# Substitutions in a nanobody designed against BolA

The target is the BolA protein from Pasteurellaceae.

Target sequence: MEPKQIEEILVAALDADEIHVQGEGSHFGVIVVSDSIAALSPVKRQQVVYAPLTERDLFATGAIHALTIKVFSKEKWKNERLLNMVG

Starting nanobody, numbered sequentially rather than by an antibody scheme: EVQLVESGGGLVQAGGSLGLSCSASGLTFSSNNMGWYRQAPGKQREFVARISSSGSIAYADTVKGRFTISRDNAKNTVYLQMNSLKPEDTAVYYCSSATHFFETYWGQGTLVTVSS

Predicted structure:
């Protein structure tokens, strides 16, 4: 499973300004930058991001074994971006 | 498991210099972005500097030209050299690490006090 494939699924499914996916093998990290999703409770943020991936059986087939999800508002992302991203 | 331990904080007069270091264990250091944040009393934690796993460096505008970040992958250590210190630089300085999977870790901090 490639990070680009996960990115394309999430871009199509989520109301987000930015989606960043990194990983290798079956271990991935996802950053979602979205004021609407960041306004949800922590549990609901997770559910919203997991749903399109679970719908495609990516956890059940083992294409994704471990997934880290981070959600930021646009304002909070300004402070967090430079540690996580080059550019 | 993952530990980030800062050292080198202390009291220094304005215009002086201070070197901070951060030793990392329990992670694949060479694959991680390493950074420094700081928090002054009553303020939000703010970005100071980052050095990526590939060596790419970024600084906050308020420290550019005065602070230098570097890393030594053989020693699992990141450094922050602080020159031309000002009272406004007084803060707890935190070492941070981000993995390739966006997992973030923080040290407990080291206090830097810059007296006028």
């Amino acid at each position: 499973m490639e990070p680009k494939q996960i990115e394309e699924i999430l871009v199509a499914a989520l109301d987000a300004d930015e989606i960043h996916v990194q990983g290798e093998g079956s271990h991935f990290g996802v950053i979602v930058v979205s004021d609407s999703i960041a306004a949800l409770s922590p549990v609901k943020r997770q559910q919203v991001v997991y749903a399109p991936l679970t719908e495609r059986d990516l956890f059940a087939t083992g294409a994704i074994h471990a997934l880290t999800i981070k959600v930021f508002s646009k304002e909070k992302w300004k402070n967090e971006r430079l540690l996580n991203m080059v550019g | 498991e993952v530990q980030l331990v800062e050292s080198g904080g202390g009291l220094v007069q304005a215009g002086g210099s201070l070197g901070l270091s951060c030793s990392a264990s329990g992670l694949t250091f060479s694959s991680n972005n390493m950074g420094w944040y700081r928090q002054a009393p009553g303020k939000q934690r703010e970005f100071v500097a980052r050095i990526s796993s590939s060596g790419s460096i970024a600084y906050a505008d308020t420290v550019k030209g005065r602070f230098t970040i570097s890393r030594d992958n053989a020693k699992n250590t990141v450094y922050l050299q602080m020159n031309s210190l000002k009272p406004e630089d007084t803060a707890v300085y935190y070492c941070s690490s981000a993995t390739h999977f966006f997992e973030t870790y923080w040290g407990q901090g080291t206090l830097v006090t810059v007296s006028s």

All structures and binding effects here are computed, not measured.

## 1. M34E+F101Y

In the starting nanobody, our first parent, Met34 of CDR1 grazes BolA's Leu83, while Phe101 of CDR3 rests against BolA's Gly23, Glu24, His27 and Phe28. The predicted effect on binding is strongly negative, and no reliable complex emerges. Position 34 usually points into a nanobody's core, so a buried charge may be responsible, though neither substitution is tested alone.

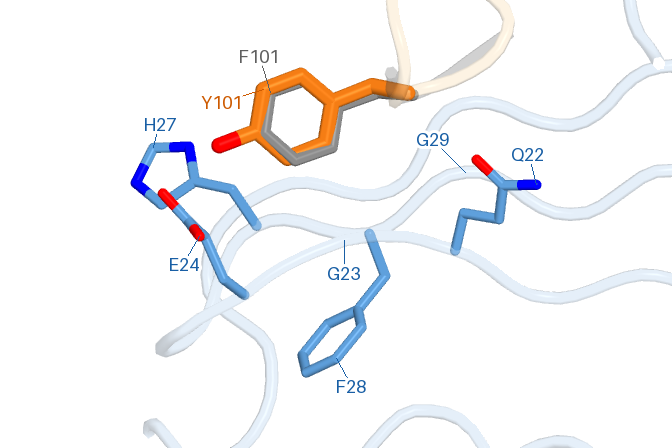
F101Y near BolA's Gly23, Glu24, His27 and Phe28, with the old side chain gray, the new one orange and target residues blue. Each close-up shows one of several predicted models, with close polar atoms joined by dashes; a bond that most other predictions lack is treated as absent in the text.

## 2. H100N+F102N

In CDR3, His100 touches target Gln22 and Gly23, hydrogen-bonding to Gln22 through both backbone and side chain. Phe102 covers BolA's strand residues 20–22 and 29–31, plus Asn84 and Met85, and its backbone bonds to target Lys70. This mutant is predicted to bind far worse. Its placement is uncertain, but small, polar asparagine seems a poor replacement for such a well-surrounded ring.

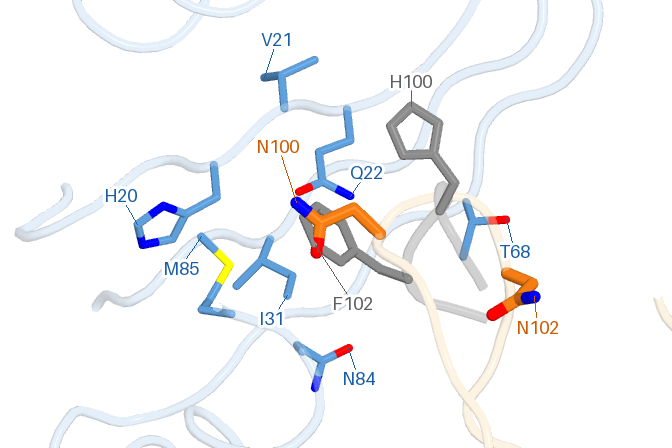
H100N+F102N overlaid on the parent's pose, near BolA's His20, Gln22, Ile31 and Met85.

## 3. A98E+H100I

Ala98 of CDR3 lies against Leu83 on a BolA helix, and His100 bonds to target Gln22. With these substitutions, the modelled complex seems much more loosely bound and has no dependable arrangement. Glutamate may crowd a charge against the leucine, while isoleucine cannot make histidine's side-chain hydrogen bond.

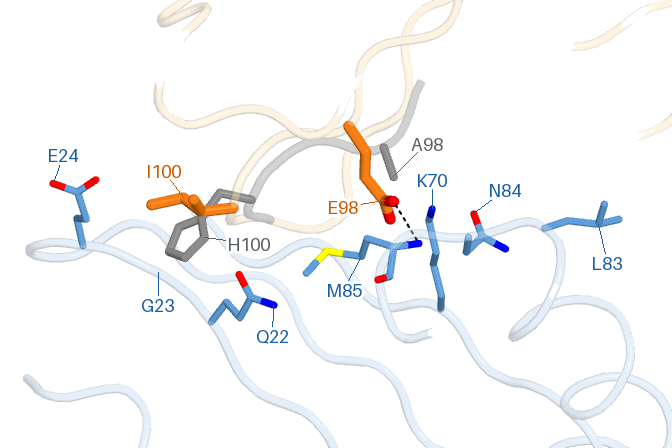
A98E+H100I with BolA's Gln22, Gly23 and Leu83.

## 4. S96R+F101Y

Ser96, at the base of CDR3, only brushes target Leu83, and Phe101 lies on target Gly23, Glu24, His27 and Phe28. The computed effect on binding is positive, and this mutant becomes the parent.

Arg96 forms a salt bridge with BolA's Glu80 and leans on Leu83, a good use of a charged tip on a long aliphatic stem. Tyr101 keeps the packing against Gly23, His27 and Phe28 and hydrogen-bonds to Glu24. Either could supply the gain. Tyrosine's fit here also points to M34E as the likelier problem in mutant 1.

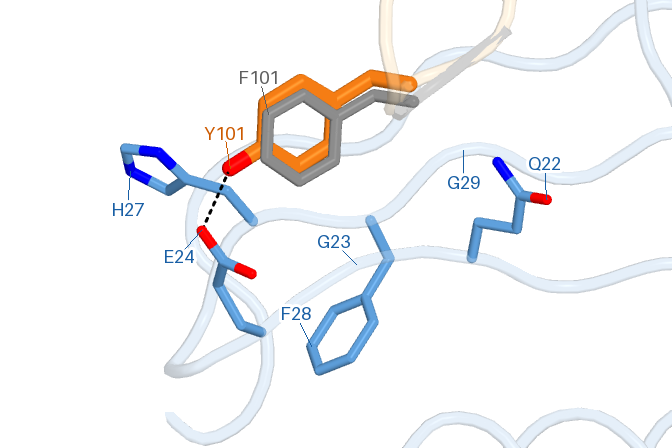
F101Y beside BolA's Gly23, Glu24, His27 and Phe28.

## 5. G35Y+Y101R

Gly35 of CDR1 just reaches target Leu83, while Tyr101 covers the strand patch around target His27 and bonds to Glu24. The mutant is expected to bind far worse, and the model cannot place it reliably. Tyrosine may not fit where glycine was, and arginine may miss the ring's packing despite the acidic neighbor.

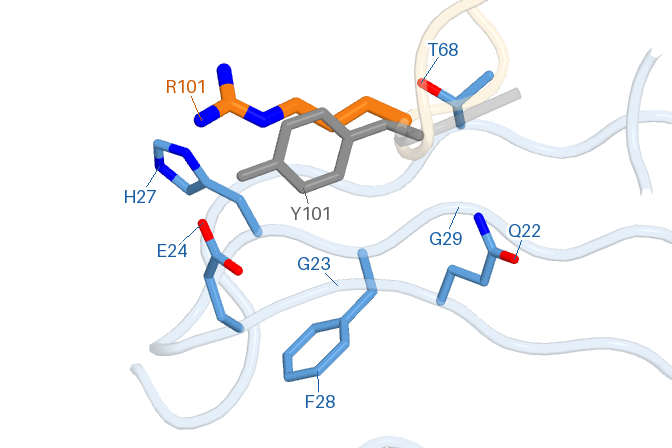
Y101R overlaid on the parent's pose, near BolA's Glu24, His27 and Phe28.

## 6. R50Y+F102I

Arg50 of CDR2 lies along target Leu82 and Leu83 and hydrogen-bonds to the backbone of Leu82 and Met85. Phe102 sits between BolA's strands and its Asn84 and Met85. With this pair, the predicted complex seems far looser, without a trustworthy geometry. Tyrosine probably cannot reproduce arginine's bonds at the helix end, and isoleucine offers less surface than phenylalanine.

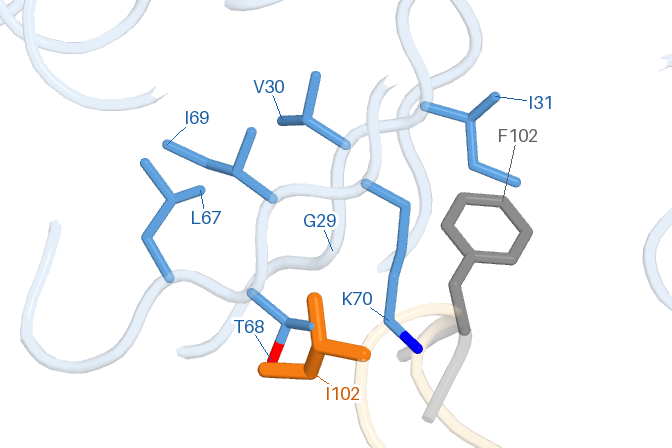
F102I overlaid on the parent's pose, near BolA's Gly29, Val30, Ile31 and Lys70.

## 7. S52I+Y101D

Ser52 of CDR2 has marginal contact with target Val86, and Tyr101 bonds to target Glu24 while resting on Gly23, His27 and Phe28. The modelled effect is strongly negative, leaving no credible pose. Aspartate removes the ring and would put a negative charge near Glu24, a plausible cause, although S52I may contribute.

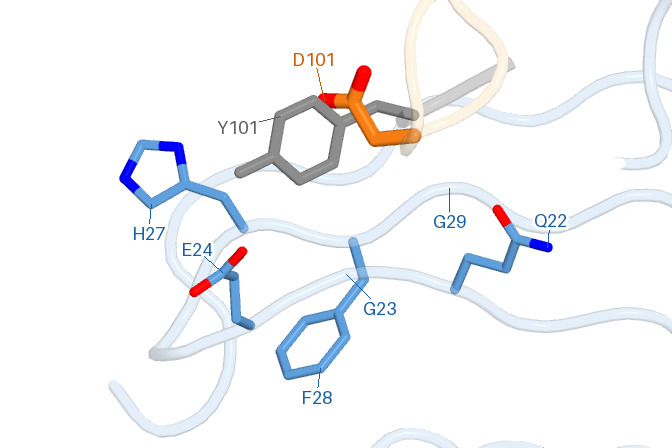
Y101D with BolA's Gly23, Glu24, His27 and Phe28.

## 8. S56D+F102M

Ser56 of CDR2 also skims target Val86, whereas Phe102 is surrounded by target residues including Val21, Val30 and Ile31. This mutant is predicted to bind much worse, and its contacts cannot be read with confidence. Flexible methionine may fill the site less well than a rigid ring, but the added charge at 56 cannot be excluded.

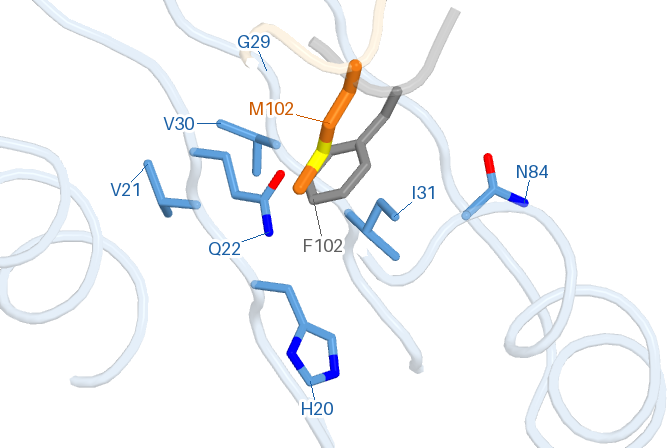
F102M among BolA's His20, Val21, Val30 and Ile31.

## 9. I57T+H100F

Ile57 of CDR2 makes no lasting contact with BolA. In this parent, His100 touches target Gln22 and hydrogen-bonds to it only through its own backbone. With these substitutions, the modelled complex seems more tightly bound, and both carry forward into the new parent.

Phe100 retains the backbone bond and lies against target Gly23 as well as Gln22. Glycine leaves a strand's surface exposed, which may suit a flat ring. Thr57 still has no steady contact, so the interface does not explain any share it has in the gain.

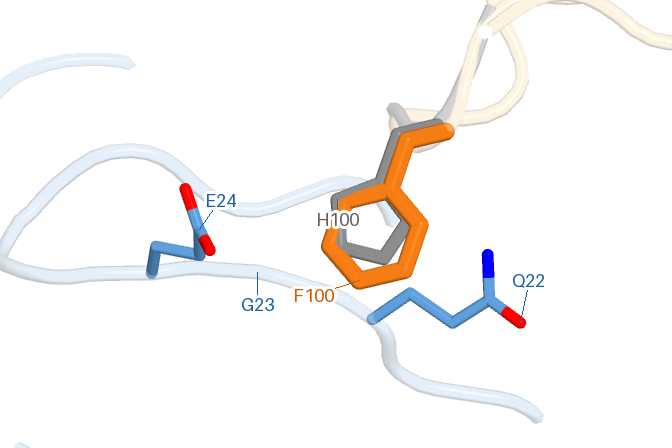
H100F beside BolA's Gln22, Gly23 and Glu24.

## 10. R50G+T104V

Arg50 bonds to the backbone of target Leu82 and Met85, and Thr104 of CDR3 bonds to target Lys70. The predicted effect is heavily negative, with no convincing complex. Lost hydrogen bonds are a likely reason: glycine has no side chain, and valine keeps threonine's shape without its hydroxyl.

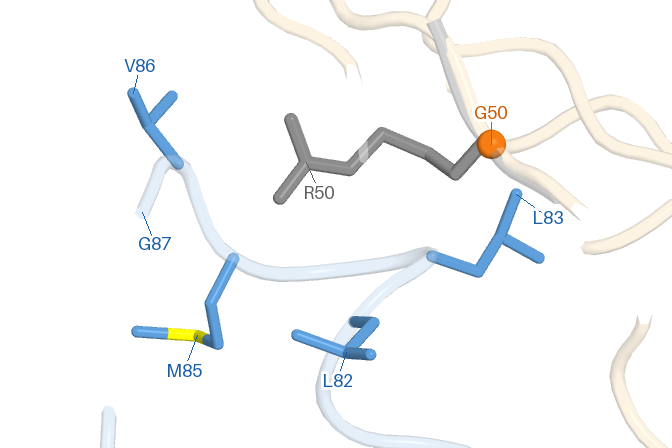
R50G overlaid on the parent's pose, near BolA's Leu82, Leu83 and Met85.

## 11. R50M+F100V

Arg50 supplies both packing and hydrogen bonds at BolA's helix end, while Phe100 covers target Gln22 and Gly23. The mutant is computed to bind far worse.

Met50 still touches target Leu82 and Leu83 but makes no bonds to the target backbone. Val100 keeps its backbone bond to Gln22 but loses the packing. Each position retains only part of its job, and either loss could explain the drop.

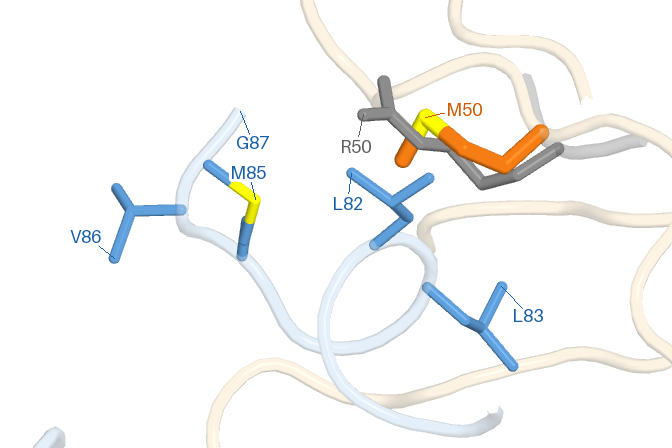
R50M with BolA's Leu82, Leu83 and Met85.

## 12. G35N+F100L

Gly35 lightly touches target Leu83, and Phe100 lies over target Gln22 and Gly23. With these two, the predicted complex seems much looser and has no well-defined pose. Position 35 may lack room for a side chain, or leucine may be a poor stand-in for a flat ring.

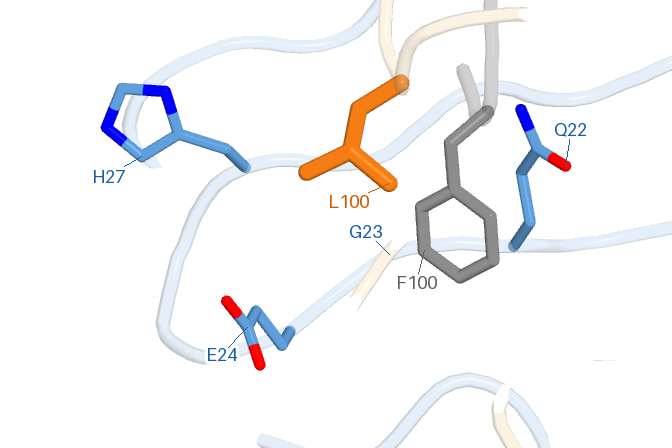
F100L near BolA's Gln22, Gly23 and Glu24.

## 13. Y101N+T104S

Tyr101 rests on target Gly23, His27 and Phe28, with no Glu24 bond in this parent. Thr104 bonds to target Lys70. The expected effect on binding is strongly negative.

Ser104 preserves the Lys70 bond, but Asn101 only grazes target Gln22, Phe28, Gly29 and Thr68. Packing also disappears between binder Ala58 and target Leu82, and between binder Phe100 and target Gln22. The missing ring is the likelier cause, perhaps because it helps seat the whole nanobody.

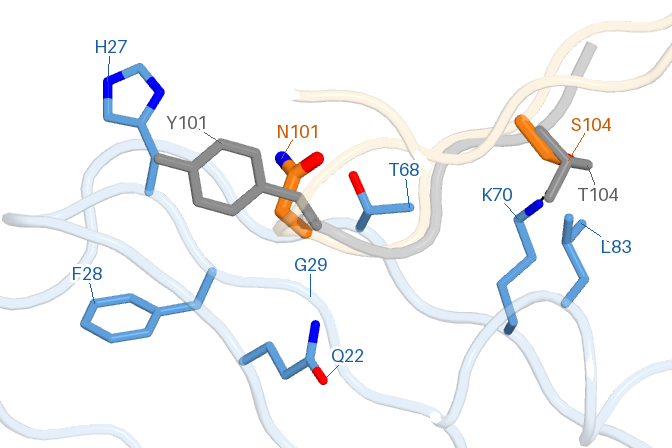
Y101N+T104S with BolA's His27, Phe28, Thr68 and Lys70.

## 14. N33H+G35V

Asn33 of CDR1 touches target Leu83 and bonds to its backbone, while Gly35 scarcely reaches the same leucine. This mutant is predicted to bind far worse, with no reliable placement. Both substitutions add bulk near Leu83, which could push the helix away.

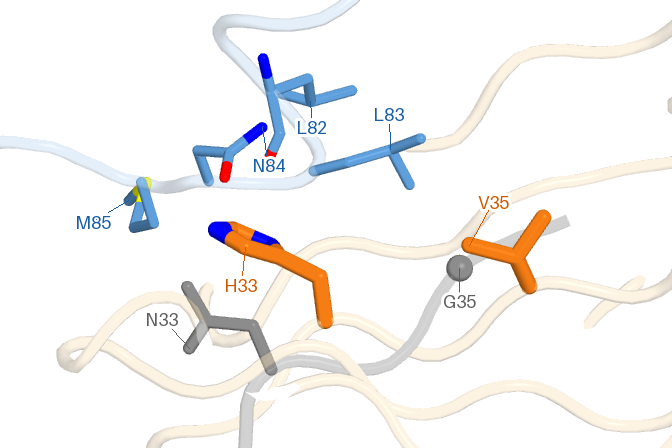
N33H+G35V near BolA's Leu82, Leu83 and Asn84.

## 15. F102N+T104H

Phe102 fills the space between BolA's strands and Met85, and Thr104 bonds to target Lys70. With this pair, the computed complex seems far more loosely bound, and its geometry is uncertain. Asparagine probably leaves that largely nonpolar space underfilled, while histidine may be too bulky to replace threonine.

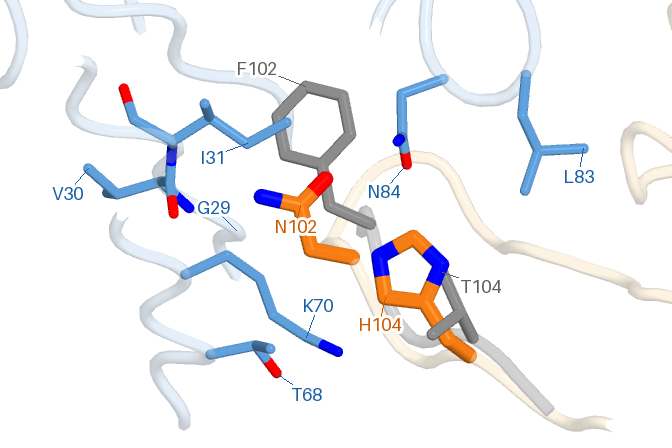
F102N+T104H overlaid on the parent's pose, near BolA's Val30, Ile31 and Lys70.

## 16. F100N+Y101S

Together, Phe100 and Tyr101 cover target Gln22, Gly23, His27 and Phe28. The predicted effect of replacing both is strongly negative.

Asn100 keeps only the backbone bond to Gln22, and Ser101 touches only Phe28. Binder Glu103 also loses its hydrogen bond to target Thr68. Small polar side chains apparently cannot cover this stretch of sheet.

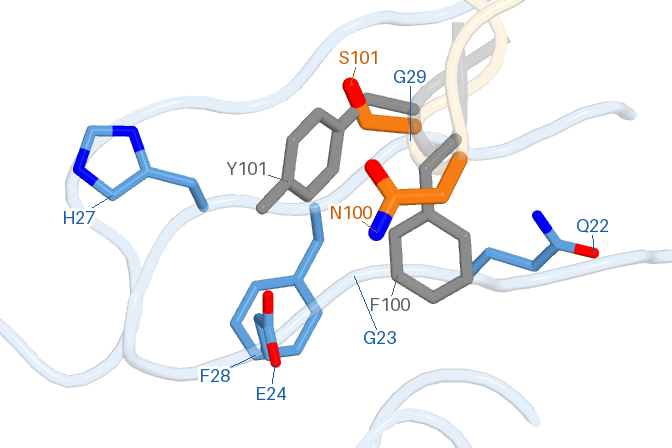
F100N+Y101S with BolA's Gln22, Gly23, His27 and Phe28.

## What BolA wants from a binder

The best design is mutant 9, carrying I57T+S96R+H100F+F101Y, and it is predicted to bind far better than the starting nanobody.

Final sequence: EVQLVESGGGLVQAGGSLGLSCSASGLTFSSNNMGWYRQAPGKQREFVARISSSGSTAYADTVKGRFTISRDNAKNTVYLQMNSLKPEDTAVYYCRSATFYFETYWGQGTLVTVSS

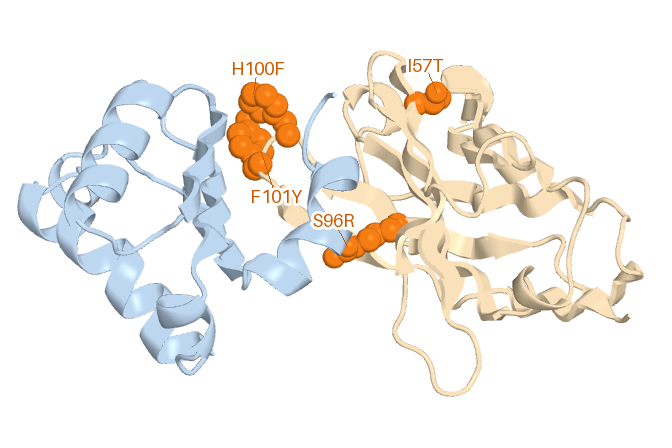
The final complex, with BolA pale blue, the nanobody pale orange and side chains that differ from the start as orange spheres.

On BolA's strands, the predictions favor an aromatic run in CDR3: Phe100 over target Gln22 and Gly23, Tyr101 against target His27 and Phe28, and Phe102 in the broad site around target Val21, Val30 and Ile31. Beside these, binder Glu103 and Thr104 provide hydrogen bonds to target Thr68 and Lys70.

On the helix, they favor binder Arg50 for bonding to the exposed backbone and Arg96 for pairing with target Glu80. Small binder residues (Asn33, Gly35 and Ala98) appear to leave room for target Leu83, while framework Tyr37, Arg45 and Phe47 hydrogen-bond to target Asn79.

Because substitutions come in pairs, rules for single positions remain inferences. With that caveat, the predictions favor avoiding nonaromatic residues at binder positions 100–102, replacement of Arg50, added bulk at 33 or 35, and acidic side chains at 34 or 98.